The target was an antibiotic biosynthesis monooxygenase family protein from Marinobacterium.

Target sequence (residues cited without a prefix): MYARHLTFRSTPDNRPEIEAFAGEVYAFFQTLDGFVSVVFGVSEDETEYGSFSLWDTREAAENAGRRAGEEIATRHKRVMMTKAEVKYFEAFSPAQLNRRD

Starting antibody Fv (heavy chain H:, light chain L:, each numbered sequentially): VH: QVQLQESGPGLVKPSETLSLTCSISGVSIDNFELSWIRQSPGKGLEWIGYINFNGYTEYNPSLKSRLTISVDTSKNQFSLKITSVTAADTAVYYCASLGFINRKLRNYWGQGTPVTVSS VL: EIVLTQSPATLSVSPGGRASLSCRASQSISTALSWYQQKPGQAPRLVIYGGSKLITDISPRFSGSRSGTDFNLTISRMQSGDFAVYFCQQSFSDHRTFGQGTKLEIK

All structures, and all gains, losses and neutral effects, were computational estimates rather than measurements.

## Mutant 1: H:Arg103Lys + L:Thr31Val

H:Arg103, in CDR-H3, lay against the target's Arg9 despite their shared positive charge, while L:Thr31, in CDR-L1, only grazed Pro12 and Asp13. Introducing H:Arg103Lys + L:Thr31Val raised the binder's predicted affinity, and this mutant became the parent sequence.

The lysine kept both the contact and the charge beside Arg9. The valine settled against Pro12, and H:Asn52 moved its backbone hydrogen bond from Arg78 to Lys77. Replacing a hydroxyl with a methyl plausibly suited the nonpolar proline ring, although either substitution could have supplied the gain.

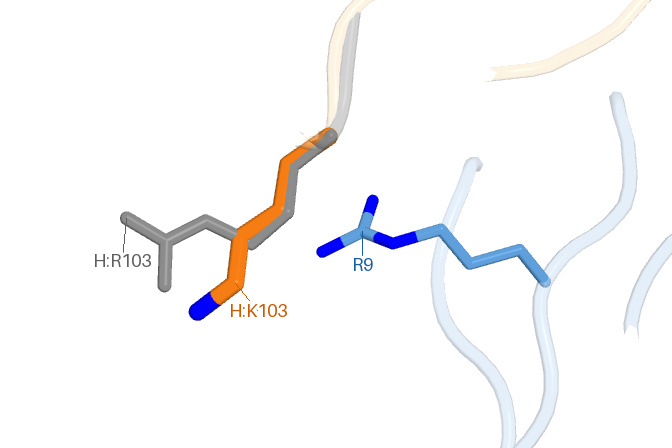
H:Arg103Lys beside Arg9, with the old side chain in gray, the new one in orange and the target in blue. Each close-up shows one of several predicted models, with close polar atoms joined by dashes; only those that persist from model to model count as bonds in the text.

## Mutant 2: L:Leu33Ile + L:Phe92Tyr

L:Leu33 brushed Asp13, and L:Phe92, in CDR-L3, hydrogen-bonded to Arg78 through its own backbone. After L:Leu33Ile + L:Phe92Tyr, the binder was predicted to bind about as before, so the parent sequence stayed.

The isoleucine had no lasting target contact, the tyrosine kept the hydrogen bond, and H:Phe100 picked up Thr82. A bond made by the backbone can survive a side-chain swap, which probably helped here.

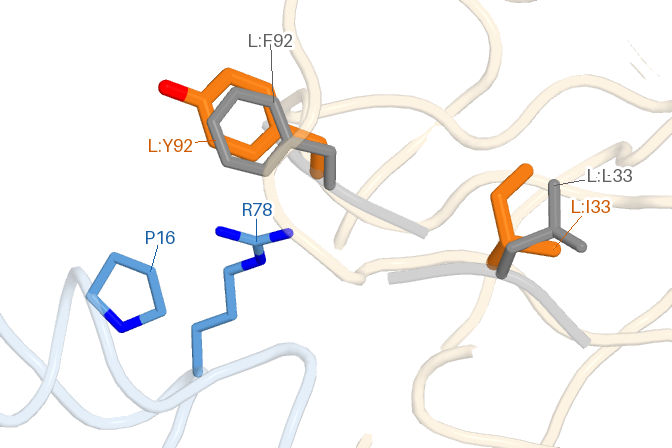
L:Phe92Tyr and L:Leu33Ile, shown with Pro16 and Arg78.

## Mutant 3: H:Phe53Tyr + H:Phe100Tyr

H:Phe53, in CDR-H2, rested on Met81, Thr82 and Lys83, while H:Phe100, in CDR-H3, sat among Arg9, Ser10, Thr47 and Met81. In the H:Phe53Tyr + H:Phe100Tyr mutant, predicted binding was far weaker than in the parent sequence.

The complex could not be modelled reliably. Each ring had gained a hydroxyl near Met81, and burying such a group without a partner is costly, so one or both sites may have needed a nonpolar side chain.

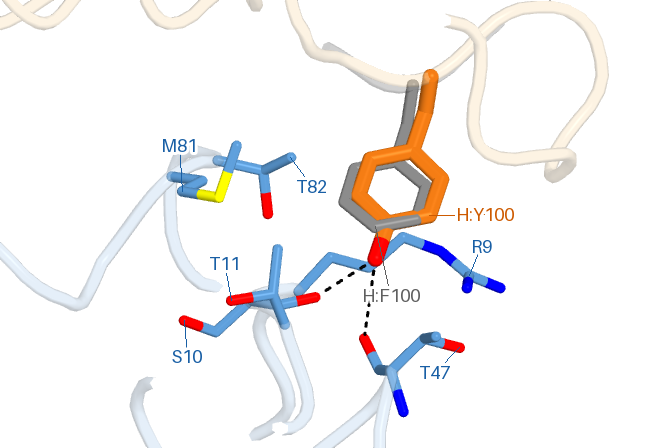
H:Phe100Tyr among Arg9, Ser10, Thr11, Thr47, Met81 and Thr82.

## Mutant 4: H:Asn54Glu + H:Leu98Phe

H:Asn54 leaned on Lys77 and hydrogen-bonded to the backbone of Lys77 and Met80; H:Leu98 touched Met81. Introducing H:Asn54Glu + H:Leu98Phe lowered the predicted affinity.

The phenylalanine reached Thr11 as well as Met81, but the glutamate, though still against Lys77, made neither hydrogen bond. An asparagine amide can donate to backbone carbonyls and a carboxylate cannot, which probably outweighed the added packing.

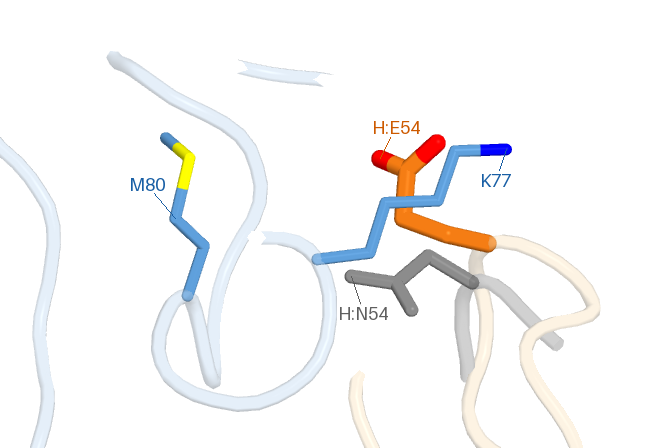
H:Asn54Glu beside Lys77 and Met80.

## Mutant 5: H:Phe53Leu + L:Phe92Glu

H:Phe53 covered Met81 through Lys83, and the backbone of L:Phe92 bonded to Arg78. After H:Phe53Leu + L:Phe92Glu, the binder was expected to bind far more tightly, and this mutant became the parent sequence.

The leucine kept Met81 and Thr82 but released Lys83, and the glutamate only skimmed Arg78. Elsewhere, H:Phe100 gained Thr82, L:Val31 gained Asp13, and L:Tyr49 took over Thr11 from H:Leu105. The smaller leucine may have let the surfaces seat better, but the local contacts did not explain so large a gain, and neither substitution was tested alone.

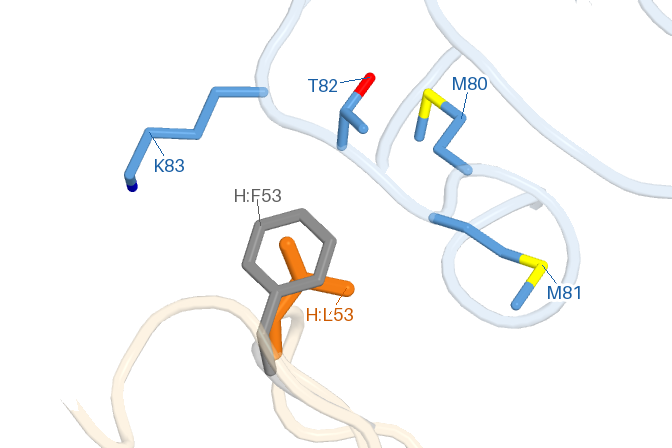
H:Phe53Leu alongside Met80, Met81, Thr82 and Lys83.

## Mutant 6: H:Asn54Gly + H:Tyr56His

H:Asn54 held the backbone of Lys77 and Met80, and nearby H:Tyr56 lay across Lys77 and Arg78. In the H:Asn54Gly + H:Tyr56His mutant, the computed interaction was far weaker than in the parent sequence.

No dependable binding arrangement emerged. Glycine removed the amide, while histidine offered a smaller, more polar ring to the long lysine and arginine side chains. Together they probably undermined CDR-H2's grip on this helix.

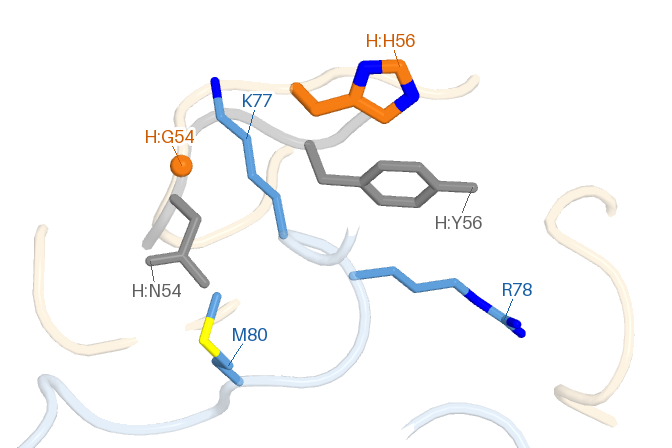
H:Asn54Gly and H:Tyr56His, overlaid on the parent sequence's pose near Lys77, Arg78 and Met80.

## Mutant 7: H:Tyr56Phe + H:Lys103Tyr

H:Tyr56 covered Lys77 and Arg78. H:Lys103 lay against the like-charged Arg9 and bonded to it through its own backbone. Introducing H:Tyr56Phe + H:Lys103Tyr reduced the predicted affinity.

Both replacements kept the packing, the backbone bond survived, and the like-charge pairing disappeared. The contacts therefore did not explain the loss; removing an apparent repulsion had not been enough to improve the design.

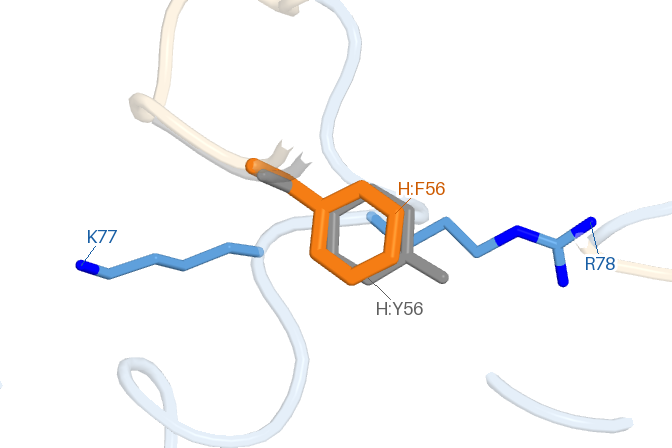
H:Tyr56Phe next to Lys77 and Arg78.

## Mutant 8: H:Phe100Arg + L:Tyr49Lys

H:Phe100 touched Arg9, Ser10, Thr47, Met81 and Thr82, and the framework residue L:Tyr49 rested on Thr11 and Pro12. After H:Phe100Arg + L:Tyr49Lys, the binder was predicted to bind far more loosely.

Its position on the target became uncertain. Flexible, positive side chains had replaced aromatic rings, probably sacrificing packing while bringing more charge near Arg9.

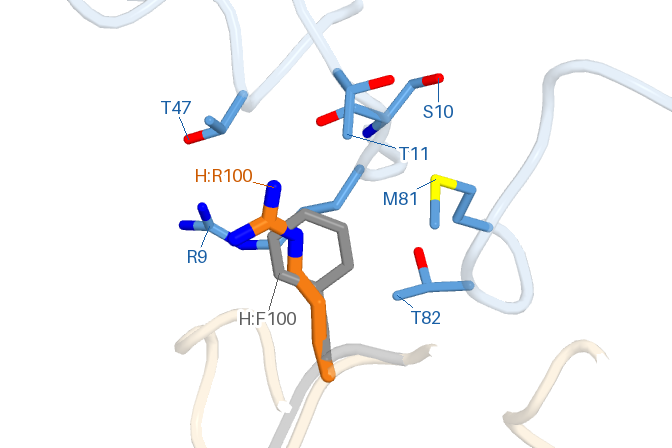
H:Phe100Arg, superimposed on the parent sequence's pose with Arg9, Ser10, Thr11, Thr47, Met81 and Thr82.

## Mutant 9: H:Leu53Thr + L:Tyr49Ile

H:Leu53 sat against Met81 and Thr82, and L:Tyr49 against Thr11 and Pro12. In the H:Leu53Thr + L:Tyr49Ile mutant, modelled binding was much weaker than in the parent sequence.

The threonine touched Met81 and hydrogen-bonded to its backbone, while the isoleucine added Asp13 to the tyrosine's contacts. However, both H:Thr53 and H:Phe100 lacked the Thr82 contact, and H:Asn54 lost its bond to Lys77. New contacts, including a backbone bond from L:Gly50 to Asp13, apparently could not offset the looser heavy-chain fit.

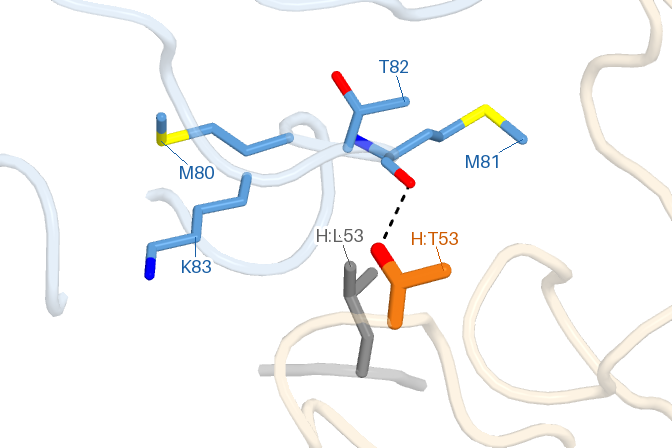
H:Leu53Thr with Met80, Met81, Thr82 and Lys83.

## Mutant 10: H:Tyr50Gln + H:Tyr56Trp

H:Tyr50 made glancing contact with Arg78, while H:Tyr56 lay on both Lys77 and Arg78. Introducing H:Tyr50Gln + H:Tyr56Trp sharply lowered the predicted affinity.

The glutamine had no stable contact, and the tryptophan kept the tyrosine's partners. Arg78 gained a salt bridge with L:Asp94 but also sat near the positive L:Arg96, and L:Tyr49 lost Thr11. Reshaping the aromatic surroundings of Arg78 may have been costly, although these contacts left the size of the drop unexplained.

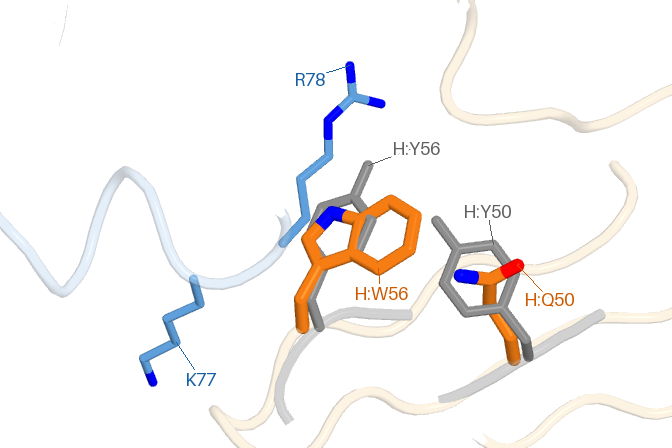
H:Tyr56Trp and H:Tyr50Gln around Lys77 and Arg78.

## Mutant 11: H:Asn54Glu + L:Ala32Asn

H:Asn54 bonded to the backbone of Lys77 and Met80, and L:Ala32 sat against Asp13. After H:Asn54Glu + L:Ala32Asn, the binder was expected to bind far more weakly.

The new residues still touched Lys77 and Asp13, respectively, but the binder shifted. H:Asn52 and H:Leu53 lost their contacts, while H:Asp30 and H:Asn31 moved onto that region. As in mutant 4, glutamate lacked the backbone hydrogen bonds, and extra bulk at L:32 may have contributed to the displacement.

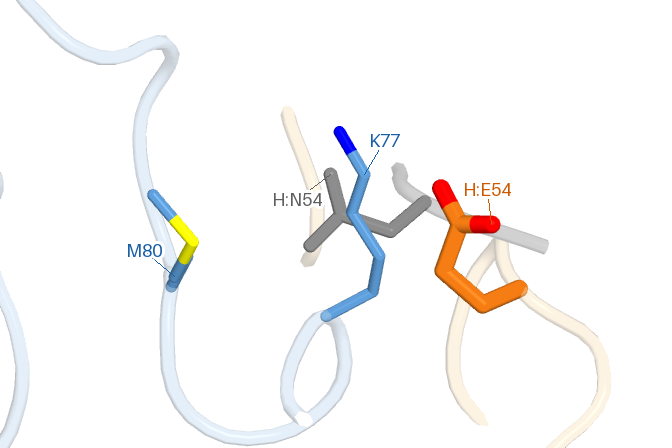
H:Asn54Glu near Lys77 and Met80.

## Mutant 12: L:Ser30Gly + L:Lys53Arg

L:Ser30 had no persistent target contact, and L:Lys53, in CDR-L2, touched only Pro12 in the parent sequence. In the L:Ser30Gly + L:Lys53Arg mutant, predicted binding was stronger, and it became the new parent sequence.

The glycine also stayed clear of the target. The arginine kept Pro12, reached Asp45 and formed a salt bridge with Glu46, restoring contacts that lysine had made in the starting design. Its broad guanidinium group plausibly engaged this acidic loop more steadily, though an indirect effect of the glycine remained possible.

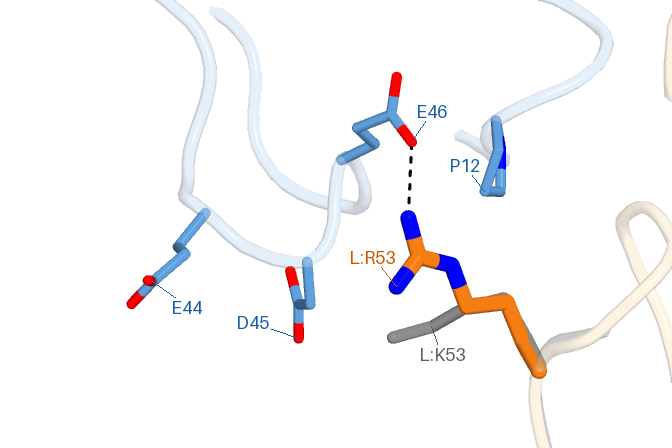
L:Lys53Arg with Pro12, Glu44, Asp45 and Glu46.

## Mutant 13: H:Asn52Asp + H:Tyr56Gln

H:Asn52 hydrogen-bonded to the Lys77 backbone, and H:Tyr56 covered Lys77 and Arg78. Introducing H:Asn52Asp + H:Tyr56Gln greatly reduced the computed affinity.

The aspartate and L:Asp94 each formed a salt bridge with Arg78, but the glutamine fell out of contact. The backbone bonds from H:52 and H:Asn54 disappeared, and H:Leu53 lost Thr82. Charge pairing seemed a poor replacement for amide hydrogen bonds and aromatic packing.

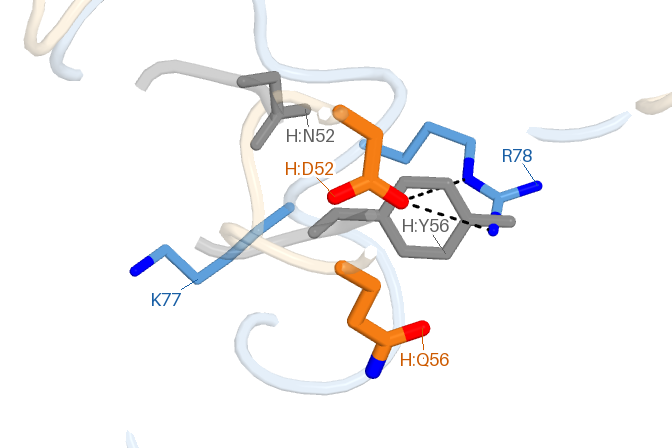
H:Asn52Asp and H:Tyr56Gln beside Lys77 and Arg78.

## Mutant 14: H:Phe100Trp + L:Gly50Tyr

H:Phe100 sat between Arg9, Ser10, Thr47, Met81 and Thr82, while L:Gly50 lightly touched Asp13. After H:Phe100Trp + L:Gly50Tyr, the binder was predicted to hold the target far more loosely.

The modelling did not settle on a credible complex. Both substitutions added bulk where the surfaces already met, so crowding at either site was plausible.

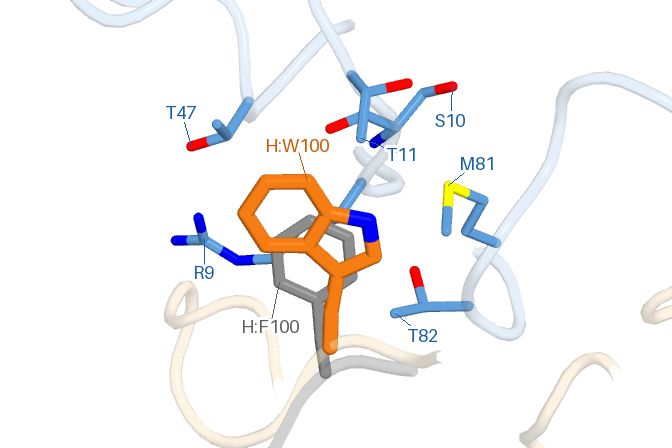
H:Phe100Trp, laid onto the parent sequence's pose among Arg9, Ser10, Thr11, Thr47, Met81 and Thr82.

## Mutant 15: L:Val31Ile + L:Glu92Gln

L:Val31 rested on Pro12 and Asp13, and L:Glu92 just grazed Arg78. In the L:Val31Ile + L:Glu92Gln mutant, predicted binding was about as strong as in the parent sequence, which was retained.

The isoleucine preserved the valine's contacts, and the glutamine made no lasting ones. This suggested that L:31 had room for another methyl and that the charge at L:92 mattered little.

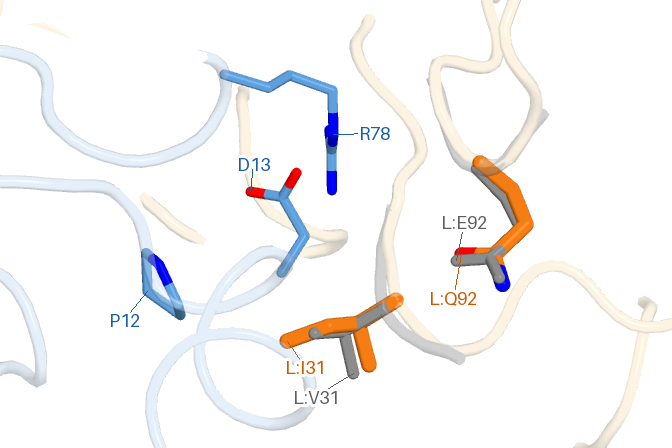
L:Val31Ile and L:Glu92Gln, shown with Pro12, Asp13 and Arg78.

## Mutant 16: H:Glu58Ala + L:Ala32Tyr

H:Glu58 lay at the fringe of Arg78, and L:Ala32 directly against Asp13. Introducing H:Glu58Ala + L:Ala32Tyr lowered the expected affinity sharply.

The binder could not be placed with confidence. Tyrosine may have been too large for the space beside Asp13, consistent with mutant 11, though losing a negative charge near Arg78 could also have mattered.

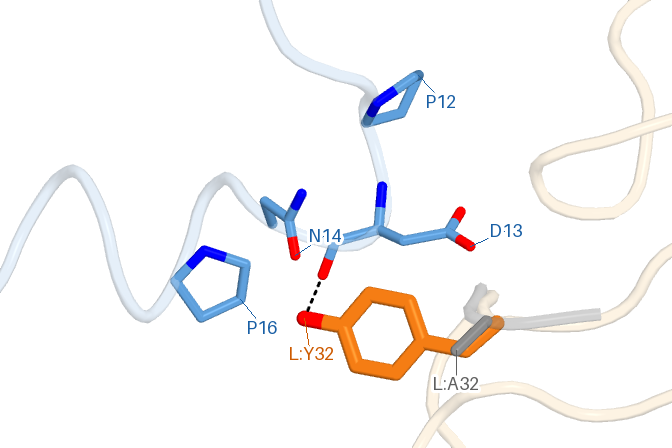
L:Ala32Tyr near Pro12, Asp13, Asn14 and Pro16.

## Mutant 17: H:Leu98Gln + H:Phe100Trp

H:Leu98 and H:Phe100 both touched Met81, with the phenylalanine also contacting Arg9, Ser10, Thr47 and Thr82. After H:Leu98Gln + H:Phe100Trp, the binder was predicted to bind far more weakly.

No trustworthy complex was obtained, as with the tryptophan in mutant 14. The larger ring may not have fitted, and glutamine placed a polar group beside the hydrophobic methionine.

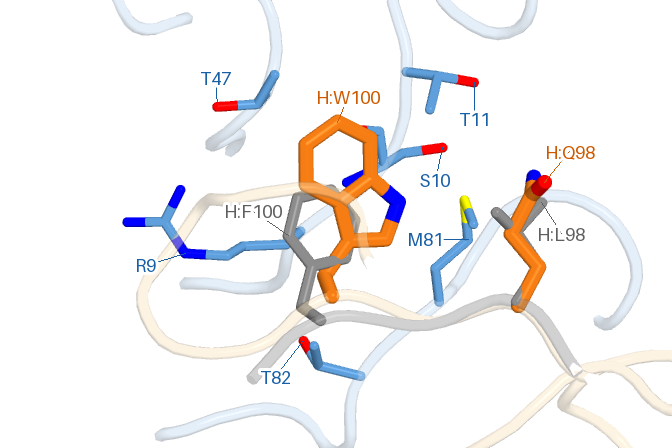
H:Phe100Trp and H:Leu98Gln, overlaid on the parent sequence's pose with Arg9, Ser10, Thr11, Thr47, Met81 and Thr82.

## What the target wanted

The best design was mutant 12, carrying H:Phe53Leu + H:Arg103Lys + L:Ser30Gly + L:Thr31Val + L:Lys53Arg + L:Phe92Glu. Its interface was confidently modelled, and its predicted binding was far stronger than the starting design's.

Final sequence: VH: QVQLQESGPGLVKPSETLSLTCSISGVSIDNFELSWIRQSPGKGLEWIGYINLNGYTEYNPSLKSRLTISVDTSKNQFSLKITSVTAADTAVYYCASLGFINKKLRNYWGQGTPVTVSS VL: EIVLTQSPATLSVSPGGRASLSCRASQSIGVALSWYQQKPGQAPRLVIYGGSRLITDISPRFSGSRSGTDFNLTISRMQSGDFAVYFCQQSESDHRTFGQGTKLEIK

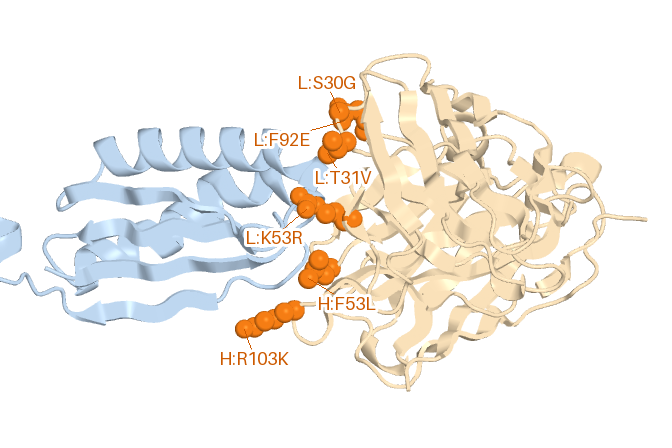
The final complex, with the target in pale blue, the binder in pale orange and side chains that differ from the start as orange spheres.

Because substitutions came in pairs, individual preferences remained inferences. Around Met81, the predictions favored nonpolar side chains: leucine at H:53 and H:98, and phenylalanine at H:100, which also reached Arg9, Ser10 and Thr47. Around Lys77, Arg78 and Met80, they favored asparagines at H:52 and H:54 for hydrogen bonding to the backbone, with tyrosine at H:56 for packing. Lysine at H:103 was acceptable beside Arg9 despite its charge.

Along Thr11 to Asp13, they favored tyrosine at L:49, valine or isoleucine at L:31, and small residues at L:32 and L:50. Arginine at L:53 suited the acidic Asp45 and Glu46. Near Arg78, L:Ser91 supplied a bond through its backbone, while L:92 appeared tolerant.

The predictions argued against replacing H:Phe100 with larger or more polar residues, exchanging the CDR-H2 amides for acids, replacing H:Tyr56, or adding bulk beside Asp13 at L:32 or L:50.